# Side-chain swaps in a nanobody against a Chloroflexota Smr domain

The binder covers a largely helical face of an Smr domain-containing protein from a Chloroflexota bacterium. On this surface, small and aliphatic side chains lie beside charged ones and a short loop. All structures and binding effects described here are calculated, and none has been measured.

Target: MADLGTPGEPVLDLHGLRVAEAVRRTNGFLFGEQARGTISVRIVTGHGTGAVKEAIRELLRGHPAVASARPALRTDAAMLVLLKPPRAGRRP

Starting nanobody: QVQLVESGGALVQPGGSLRLSCAASGFTGRIIIMRWYRQAPGKEREWVAGMLVLAGFTSYEDSVKGRFTISRDDARNTVYLQMNSLKPEDTAVYYCNVFSDGKYWGQGTQVTVSS

In silico complex, binder last:
């Protein structure tokens, strides 16, 4: 089952959020987890109108902390995200 | 009614620059995402660049990173694509796409990069 996550991987749940809040929380979550050295995360967008799902997919396409992202195989309401390692000597 | 009007397409030499515009009007809902796509003859339409309007976050297809820049002018309700270091492979019809309460498309503007 390709949808199995790593035990203990961080999960961000965006259910019920408006797009602006969902984007803000996701951006902070990705950078925060990258800084901690986290390898992978899961982002749950829910089903709703699809606006949060579309916005998060767009954010992930080119996010500087993201190595790769894909929909979970059994549902497109969640994204599986691999993070880039933290940069040496980096954050302002 | 919703309208997306692209402009700025032209014939340019390799290495040249162009700035495409997409004027958006008639939207009653909030614009969430603005995107550029392109379609070369005989090929499928492909995504080029995108912007999350609320966050100003931008993303690009790998082949255009560092050469193309998507931007927005809130006062004119217009999205732009600045295209630098143009190559013959950038030849295509360029389309504006907007996601708000649904997906909307413009009619396209032709970019041709040729000696």
């Amino acid at each position: 089952m390709a949808d199995l996550g790593t035990p203990g991987e961080p999960v961000l749940d965006l259910h019920g959020l408006r797009v602006a809040e969902a984007v803000r929380r996701t951006n902070g979550f990705l950078f925060g987890e990258q800084a901690r050295g986290t390898i992978s995360v899961r982002i749950v967008t829910g089903h709703g109108t699809g606006a949060v799902k579309e916005a998060i997919r767009e954010l992930l396409r080119g996010h500087p902390a993201v190595a790769s992202a894909r929909p979970a195989l059994r549902t497109d309401a969640a994204m599986l995200v691999l993070l880039k390692p933290p940069r040496a000597g980096r954050r302002p | 009614q919703v309208q997306l009007v692209e402009s700025g397409g032209a014939l340019v030499q390799p290495g040249g620059s162009l700035r495409l515009s997409c004027a958006a009007s008639g939207f009653t809902g909030r614009i969430i995402i603005m995107r550029w796509y392109r379609q070369a003859p005989g090929k499928e339409r492909e995504w080029v660049a995108g912007m999350l309007v609320l966050a100003g976050f931008t993303s690009y297809e790998d082949s255009v990173k560092g050469r193309f820049t998507i931007s927005r002018d809130d006062a004119r309700n217009t999205v732009y694509l600045q295209m630098n270091s143009l190559k013959p492979e950038d030849t295509a019809v360029y389309y504006c796409n907007v996601f708000s309460d649904g997906k909307y498309w413009g009619q396209g503007t032709q970019v041709t990069v040729s000696s």

Numbering runs sequentially along each chain, without an antibody scheme. Initially, binder I32, L52 and L54 cover a nonpolar patch comprising target V19, A20, V23, A55 and L59, while binder F57 reaches the target's G62–P64 stretch. Binder R35 forms salt bridges with target E54 and E58, flanked by binder I33 and F99, and binder W47 and S59 lie against target R61.

Each trial makes one or more swaps in the parent, meaning the best design so far, and is compared with it.

## Trial 1: R30V

R30V leaves predicted affinity essentially unchanged. Neither arginine nor valine at this CDR1 position touches the target consistently, which probably explains why removing the charge matters little. Binder L54 loses its contact with target A20 at no evident cost. The parent is retained.

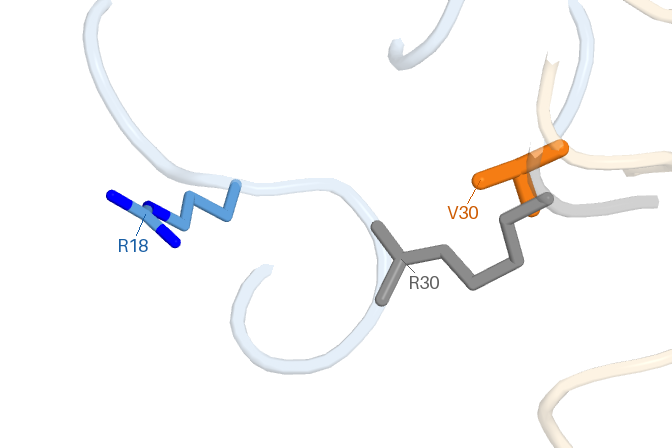
R30V near target R18, with the old side chain in gray, the new one in orange and target residues in blue. Throughout, dashed lines are the polar contacts of just the one model drawn; the text goes by what most predictions agree on, which may be fewer bonds.

## Trial 2: F99K

With F99K, predicted affinity falls sharply, and the swap is discarded. The CDR3 phenylalanine rests on target A51 and E54, whereas the lysine variant has no reliable docked structure. Although lysine could in principle pair with the glutamate, this spot seems to need nonpolar cover more than charge.

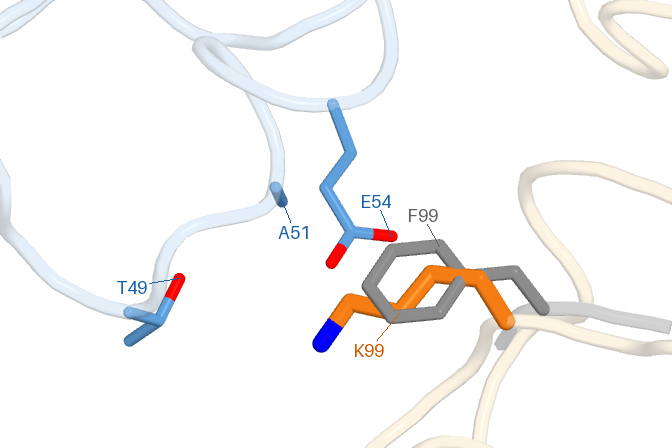
F99K beside target T49, A51 and E54.

## Trial 3: L52K + A55P + F57L

L52K + A55P + F57L is strongly disfavored by the calculation and is dropped. In the parent's CDR2, L52 contacts target V23, A55, E58 and L59, binder A55 grazes target V23, and F57 spans target L59 and G62–P64. The variant cannot be placed with confidence. A buried charge, a constrained backbone or the lost ring could each contribute.

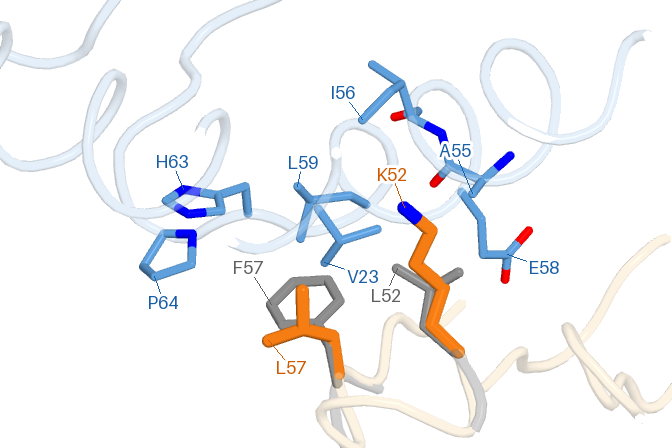
L52K and F57L overlaid on the parent's pose, with target V23, A55, I56, E58, L59, H63 and P64.

## Trial 4: F57K

The modelled interface improves with F57K, which becomes the parent. Lysine keeps this CDR2 position's contact with target L59 but gives up those with G62, H63 and P64. Reduced packing does not explain the gain, though a polar tip may suit this edge of the site.

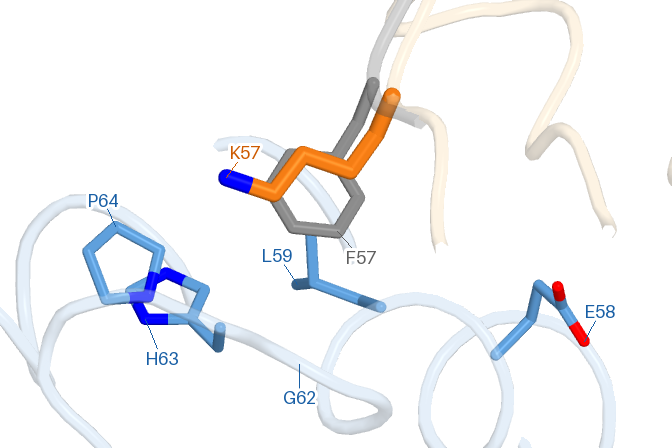
F57K with target E58, L59, G62, H63 and P64.

## Trial 5: L52M

L52M causes a large fall in predicted affinity and is not kept. The parent's leucine sits among target V23, A55 and L59, and methionine yields no dependable pose. Since both are hydrophobic, the patch appears to select for leucine's compact, branched shape.

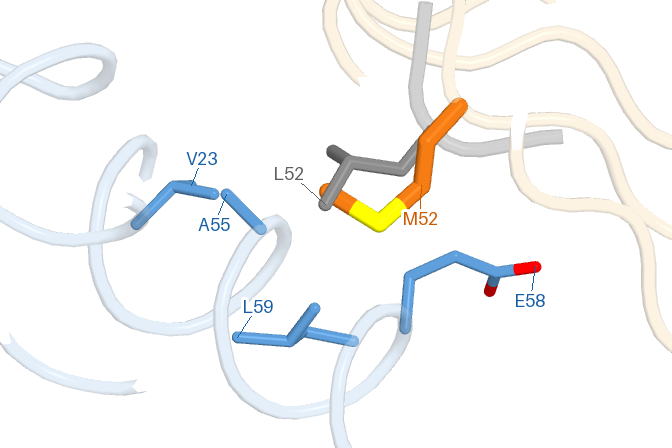
L52M among target V23, A55, E58 and L59.

## Trial 6: S59W

Under S59W the modelled interface deteriorates severely, so serine stays. This small CDR2 residue lies against target R61, and with tryptophan the arrangement of the complex becomes uncertain. An indole can stack on arginine, but there may be too little room for one here.

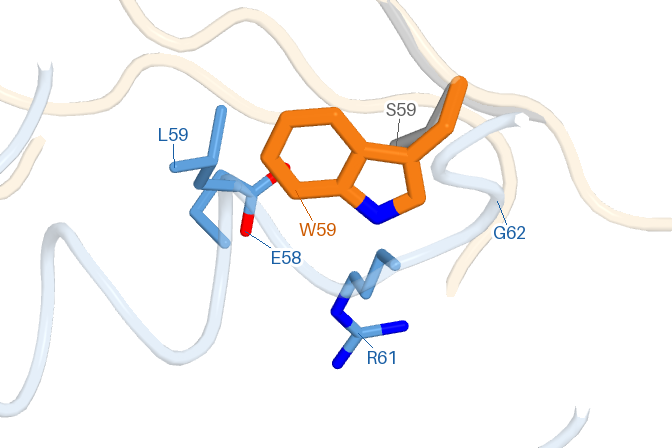
S59W overlaid on the parent's pose, with target E58, L59, R61 and G62.

## Trial 7: I33L + A55L + F99L

The calculation is about indifferent to I33L + A55L + F99L, and the parent stands. Binder L33 adds target A55 to its contacts with E54 and E58, and binder L55 packs against target V23 and N27, where alanine only brushed V23. Binder L99 keeps target A51 but loses E54, and the salt bridge from binder R35 to target E58 disappears. Gains and losses may cancel.

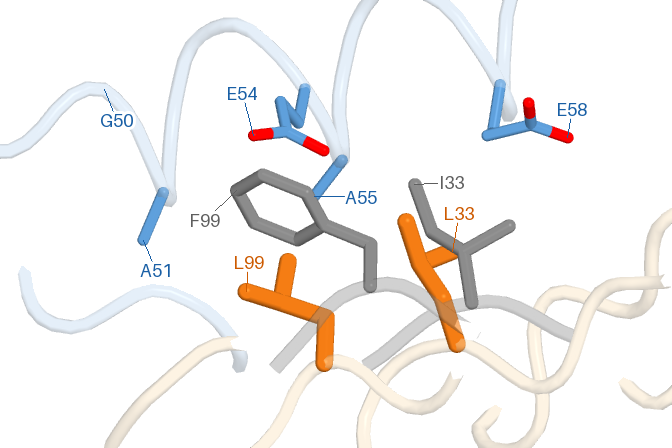
I33L and F99L with target G50, A51, E54, A55 and E58.

## Trial 8: I32F + L52R + K103F

Predicted affinity drops steeply for I32F + L52R + K103F, and all three are discarded. In the parent, CDR1 I32 touches target A51, L52 fills the nonpolar patch, and CDR3 K103 just reaches target E54. No credible pose remains. Arginine in the nonpolar patch is a plausible cause, but its effect is not isolated.

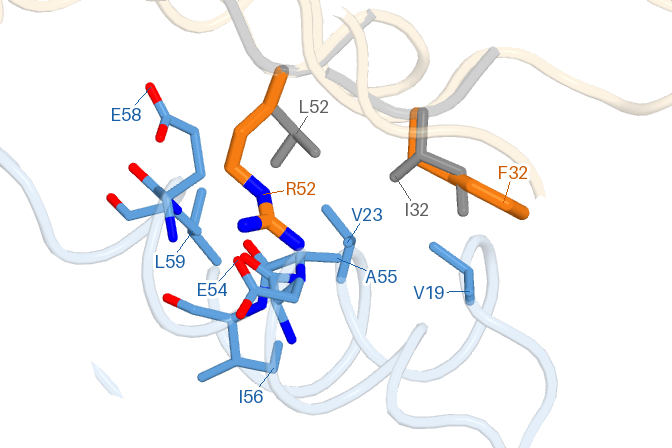
L52R and I32F overlaid on the parent's pose, with target V19, V23, E54, A55, I56, E58 and L59.

## Trial 9: L52P

L52P is heavily disfavored by the calculation, leaving the parent in place. The variant has no well-defined binding mode. Proline probably cannot match leucine's reach toward target V23, A55 and L59, and it removes a backbone amide hydrogen, which may disturb CDR2.

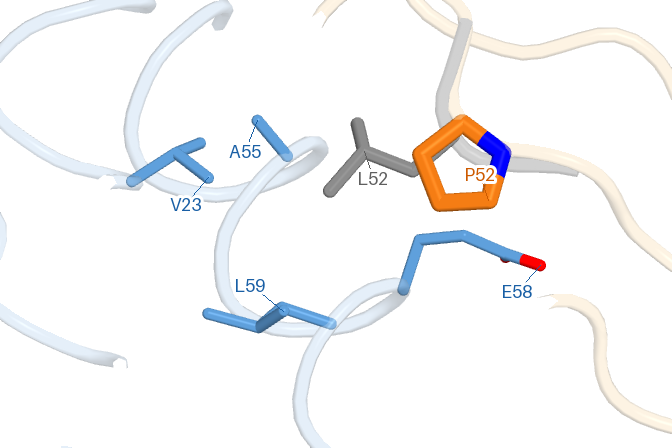
L52P overlaid on the parent's pose, with target V23, A55, E58 and L59.

## Trial 10: R30P + I33A + K103N

R30P + I33A + K103N greatly lowers predicted affinity and is set aside. Docking becomes too uncertain to assign new contacts. Of the original residues, only I33 packs substantially, against target E54 and E58. Shortening it could leave a gap, although a proline in CDR1 or the lost lysine charge may also matter.

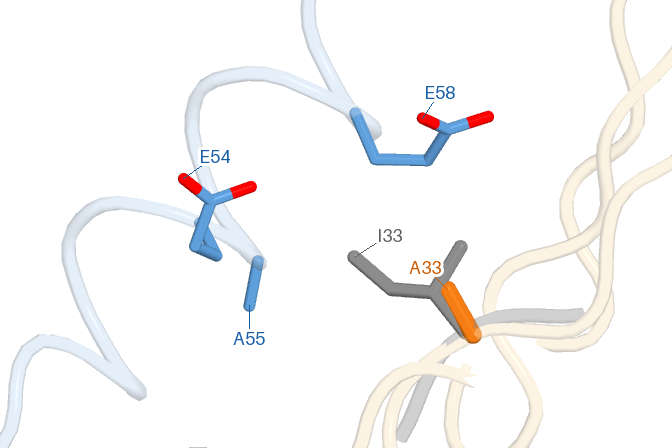
I33A overlaid on the parent's pose, with target E54, A55 and E58.

## Trial 11: I33E + L52N + L54I

The modelled interface deteriorates markedly with I33E + L52N + L54I, and the parent is kept. The variant finds no convincing pose. Glutamate at binder 33 would face the like charges of target E54 and E58, and asparagine at 52 would bring a polar amide into the nonpolar patch. Binder L54, which contacts target V19 and A20, changes more conservatively. The three effects cannot be separated here.

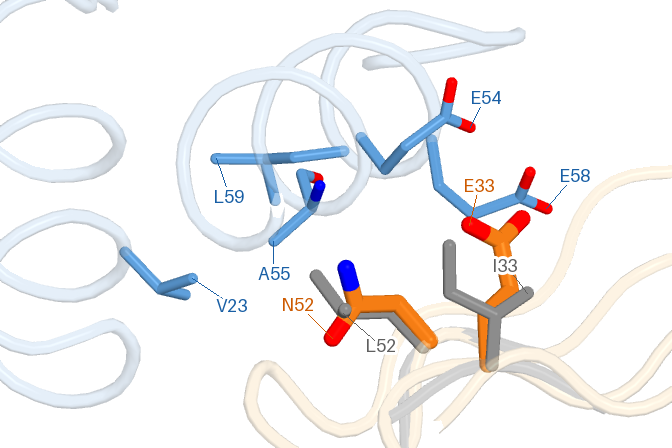
L52N and I33E overlaid on the parent's pose, with target V23, E54, A55, E58 and L59.

## Trial 12: L54I

On its own, L54I raises predicted affinity and joins the parent. The CDR2 isoleucine keeps target A20 and releases V19, which binder I32 now covers. Branching nearer the backbone may let the two binder residues share this surface better. The result suggests that the other swaps account for the loss in trial 11.

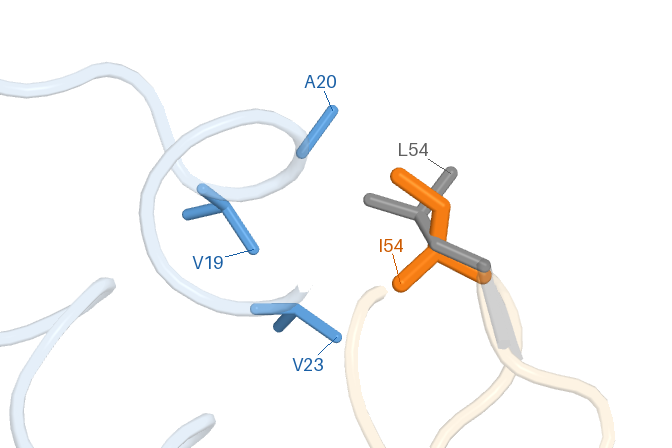
L54I beside target V19, A20 and V23.

## Trial 13: A55L + K57Y + G102P

A55L + K57Y + G102P is favored by the calculation, and all three are carried forward. Binder L55 extends alanine's marginal contact into packing on target V23 and N27. In the parent, K57 touches target L59 and hydrogen-bonds to the backbone of E58 and R61. Tyrosine instead hydrogen-bonds to target N27 and packs against N27, L59, H63 and P64, combining a ring with a polar tip.

CDR3 position 102 has no stable target contact before or after, though proline could stiffen the loop. No single swap can be credited.

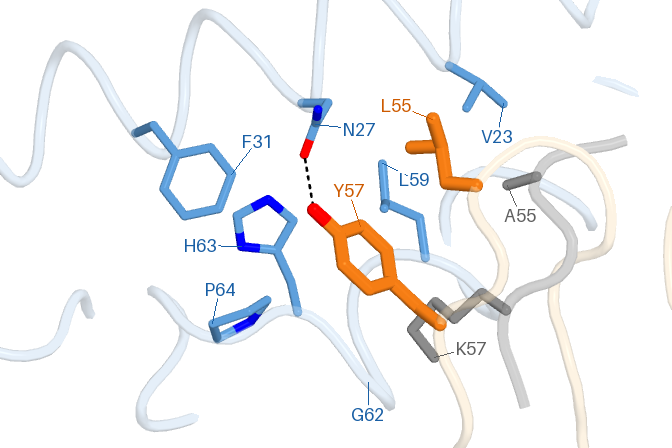
K57Y and A55L with target V23, N27, F31, L59, G62, H63 and P64.

## Trial 14: R30P + I33A + Y57F

R30P + I33A + Y57F produces a large decline in predicted affinity and is not adopted. Binder P30 loses arginine's faint contact with target A20, and binder A33 keeps target E58 but loses E54. Binder F57 retains the ring's packing and adds target F31, but lacks the hydroxyl that bonds to N27. The lost bond and reduced cover of E54 are both candidate causes.

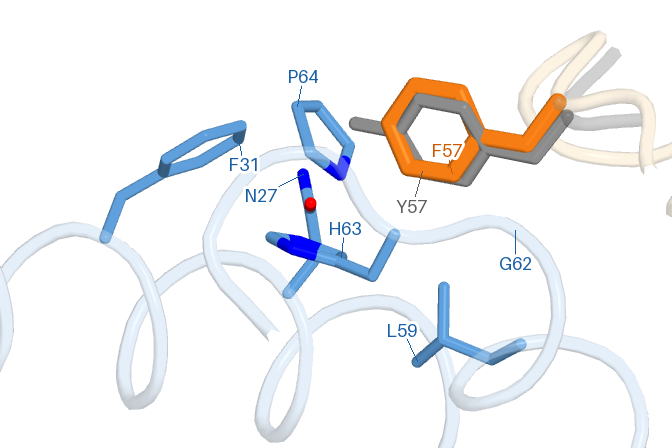
Y57F with target N27, F31, L59, G62, H63 and P64.

## Trial 15: G50M

With G50M, the modelled interface deteriorates greatly, so glycine remains. Methionine packs against target E58, which this CDR2 glycine scarcely reaches, but binder Y57 loses both its hydrogen bond and its packing with target N27. The added bulk may shift the binder enough to sacrifice a more valuable interaction.

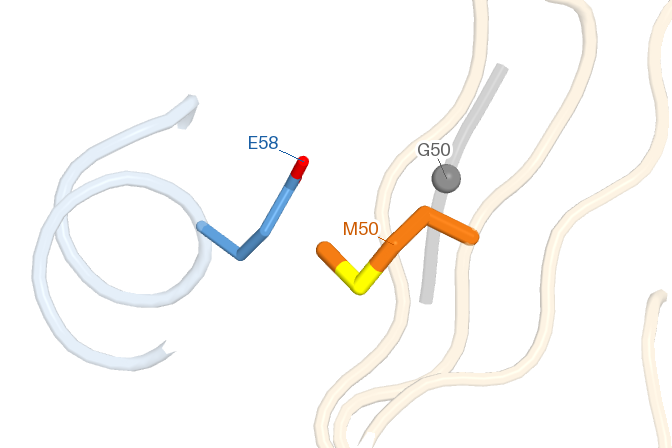
G50M beside target E58.

## Trial 16: I33L

I33L alone is strongly disfavored by the calculation and is not retained. Leucine keeps target E54 and E58 and adds A55, and binder R35 moves away from the like-charged target R61. These contacts do not explain the loss. The same swap belongs to a neutral combination in trial 7, so its effect may depend on its neighbors.

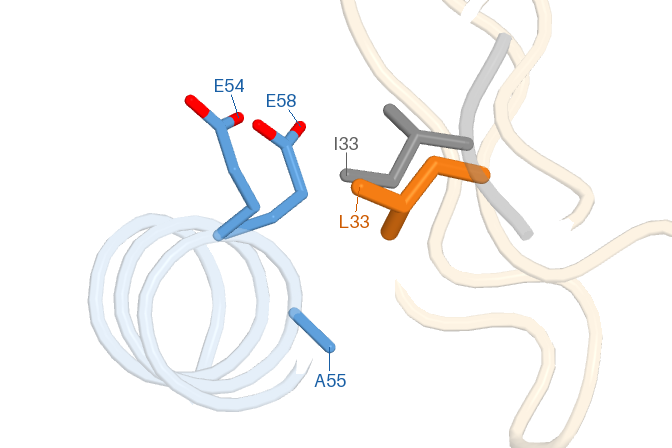
I33L with target E54, A55 and E58.

## Final design

The best design is that of trial 13, which differs from the start by L54I + A55L + F57Y + G102P. Its predicted affinity is much higher than the starting design's, and confidence in its modelled interface is moderate.

Final nanobody: QVQLVESGGALVQPGGSLRLSCAASGFTGRIIIMRWYRQAPGKEREWVAGMLVILGYTSYEDSVKGRFTISRDDARNTVYLQMNSLKPEDTAVYYCNVFSDPKYWGQGTQVTVSS

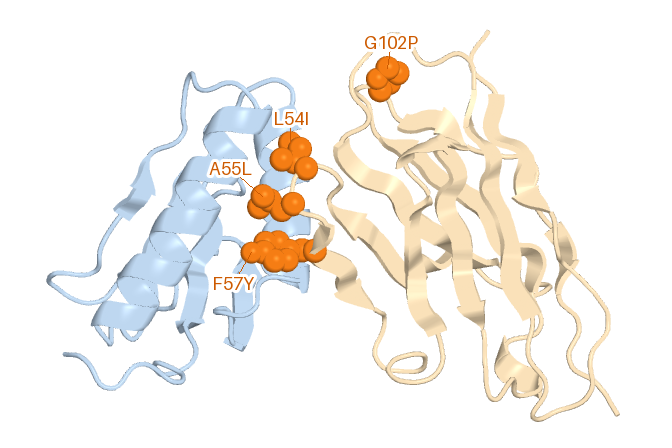
The final complex, with the target in pale blue, the binder in pale orange and side chains that differ from the start as orange spheres.

## What this target wants from a binder

The predictions favor branched aliphatic side chains over the target's nonpolar patch: binder I32 on V19, I54 on A20 and V23, and L52 on A55 and L59. Every variant that replaces L52 fares far worse, even with methionine alone. Toward target N27 and the H63–P64 loop, the best model uses binder L55 and a tyrosine at 57 that supplies both packing and a hydrogen bond, although these two enter the design together with P102.

Target E54 and E58 are best served in the models by nonpolar cover from binder I33 and F99, with positive charge alongside: R35 bridges to both glutamates and K103 to E54. Binder W47 and S59 flank target R61.

The calculations argue against lysine at binder 99, leucine alone at 33, and bulky residues at 50 or 59. Additional contacts do not by themselves raise predicted affinity, and shape appears to matter as much as hydrophobicity.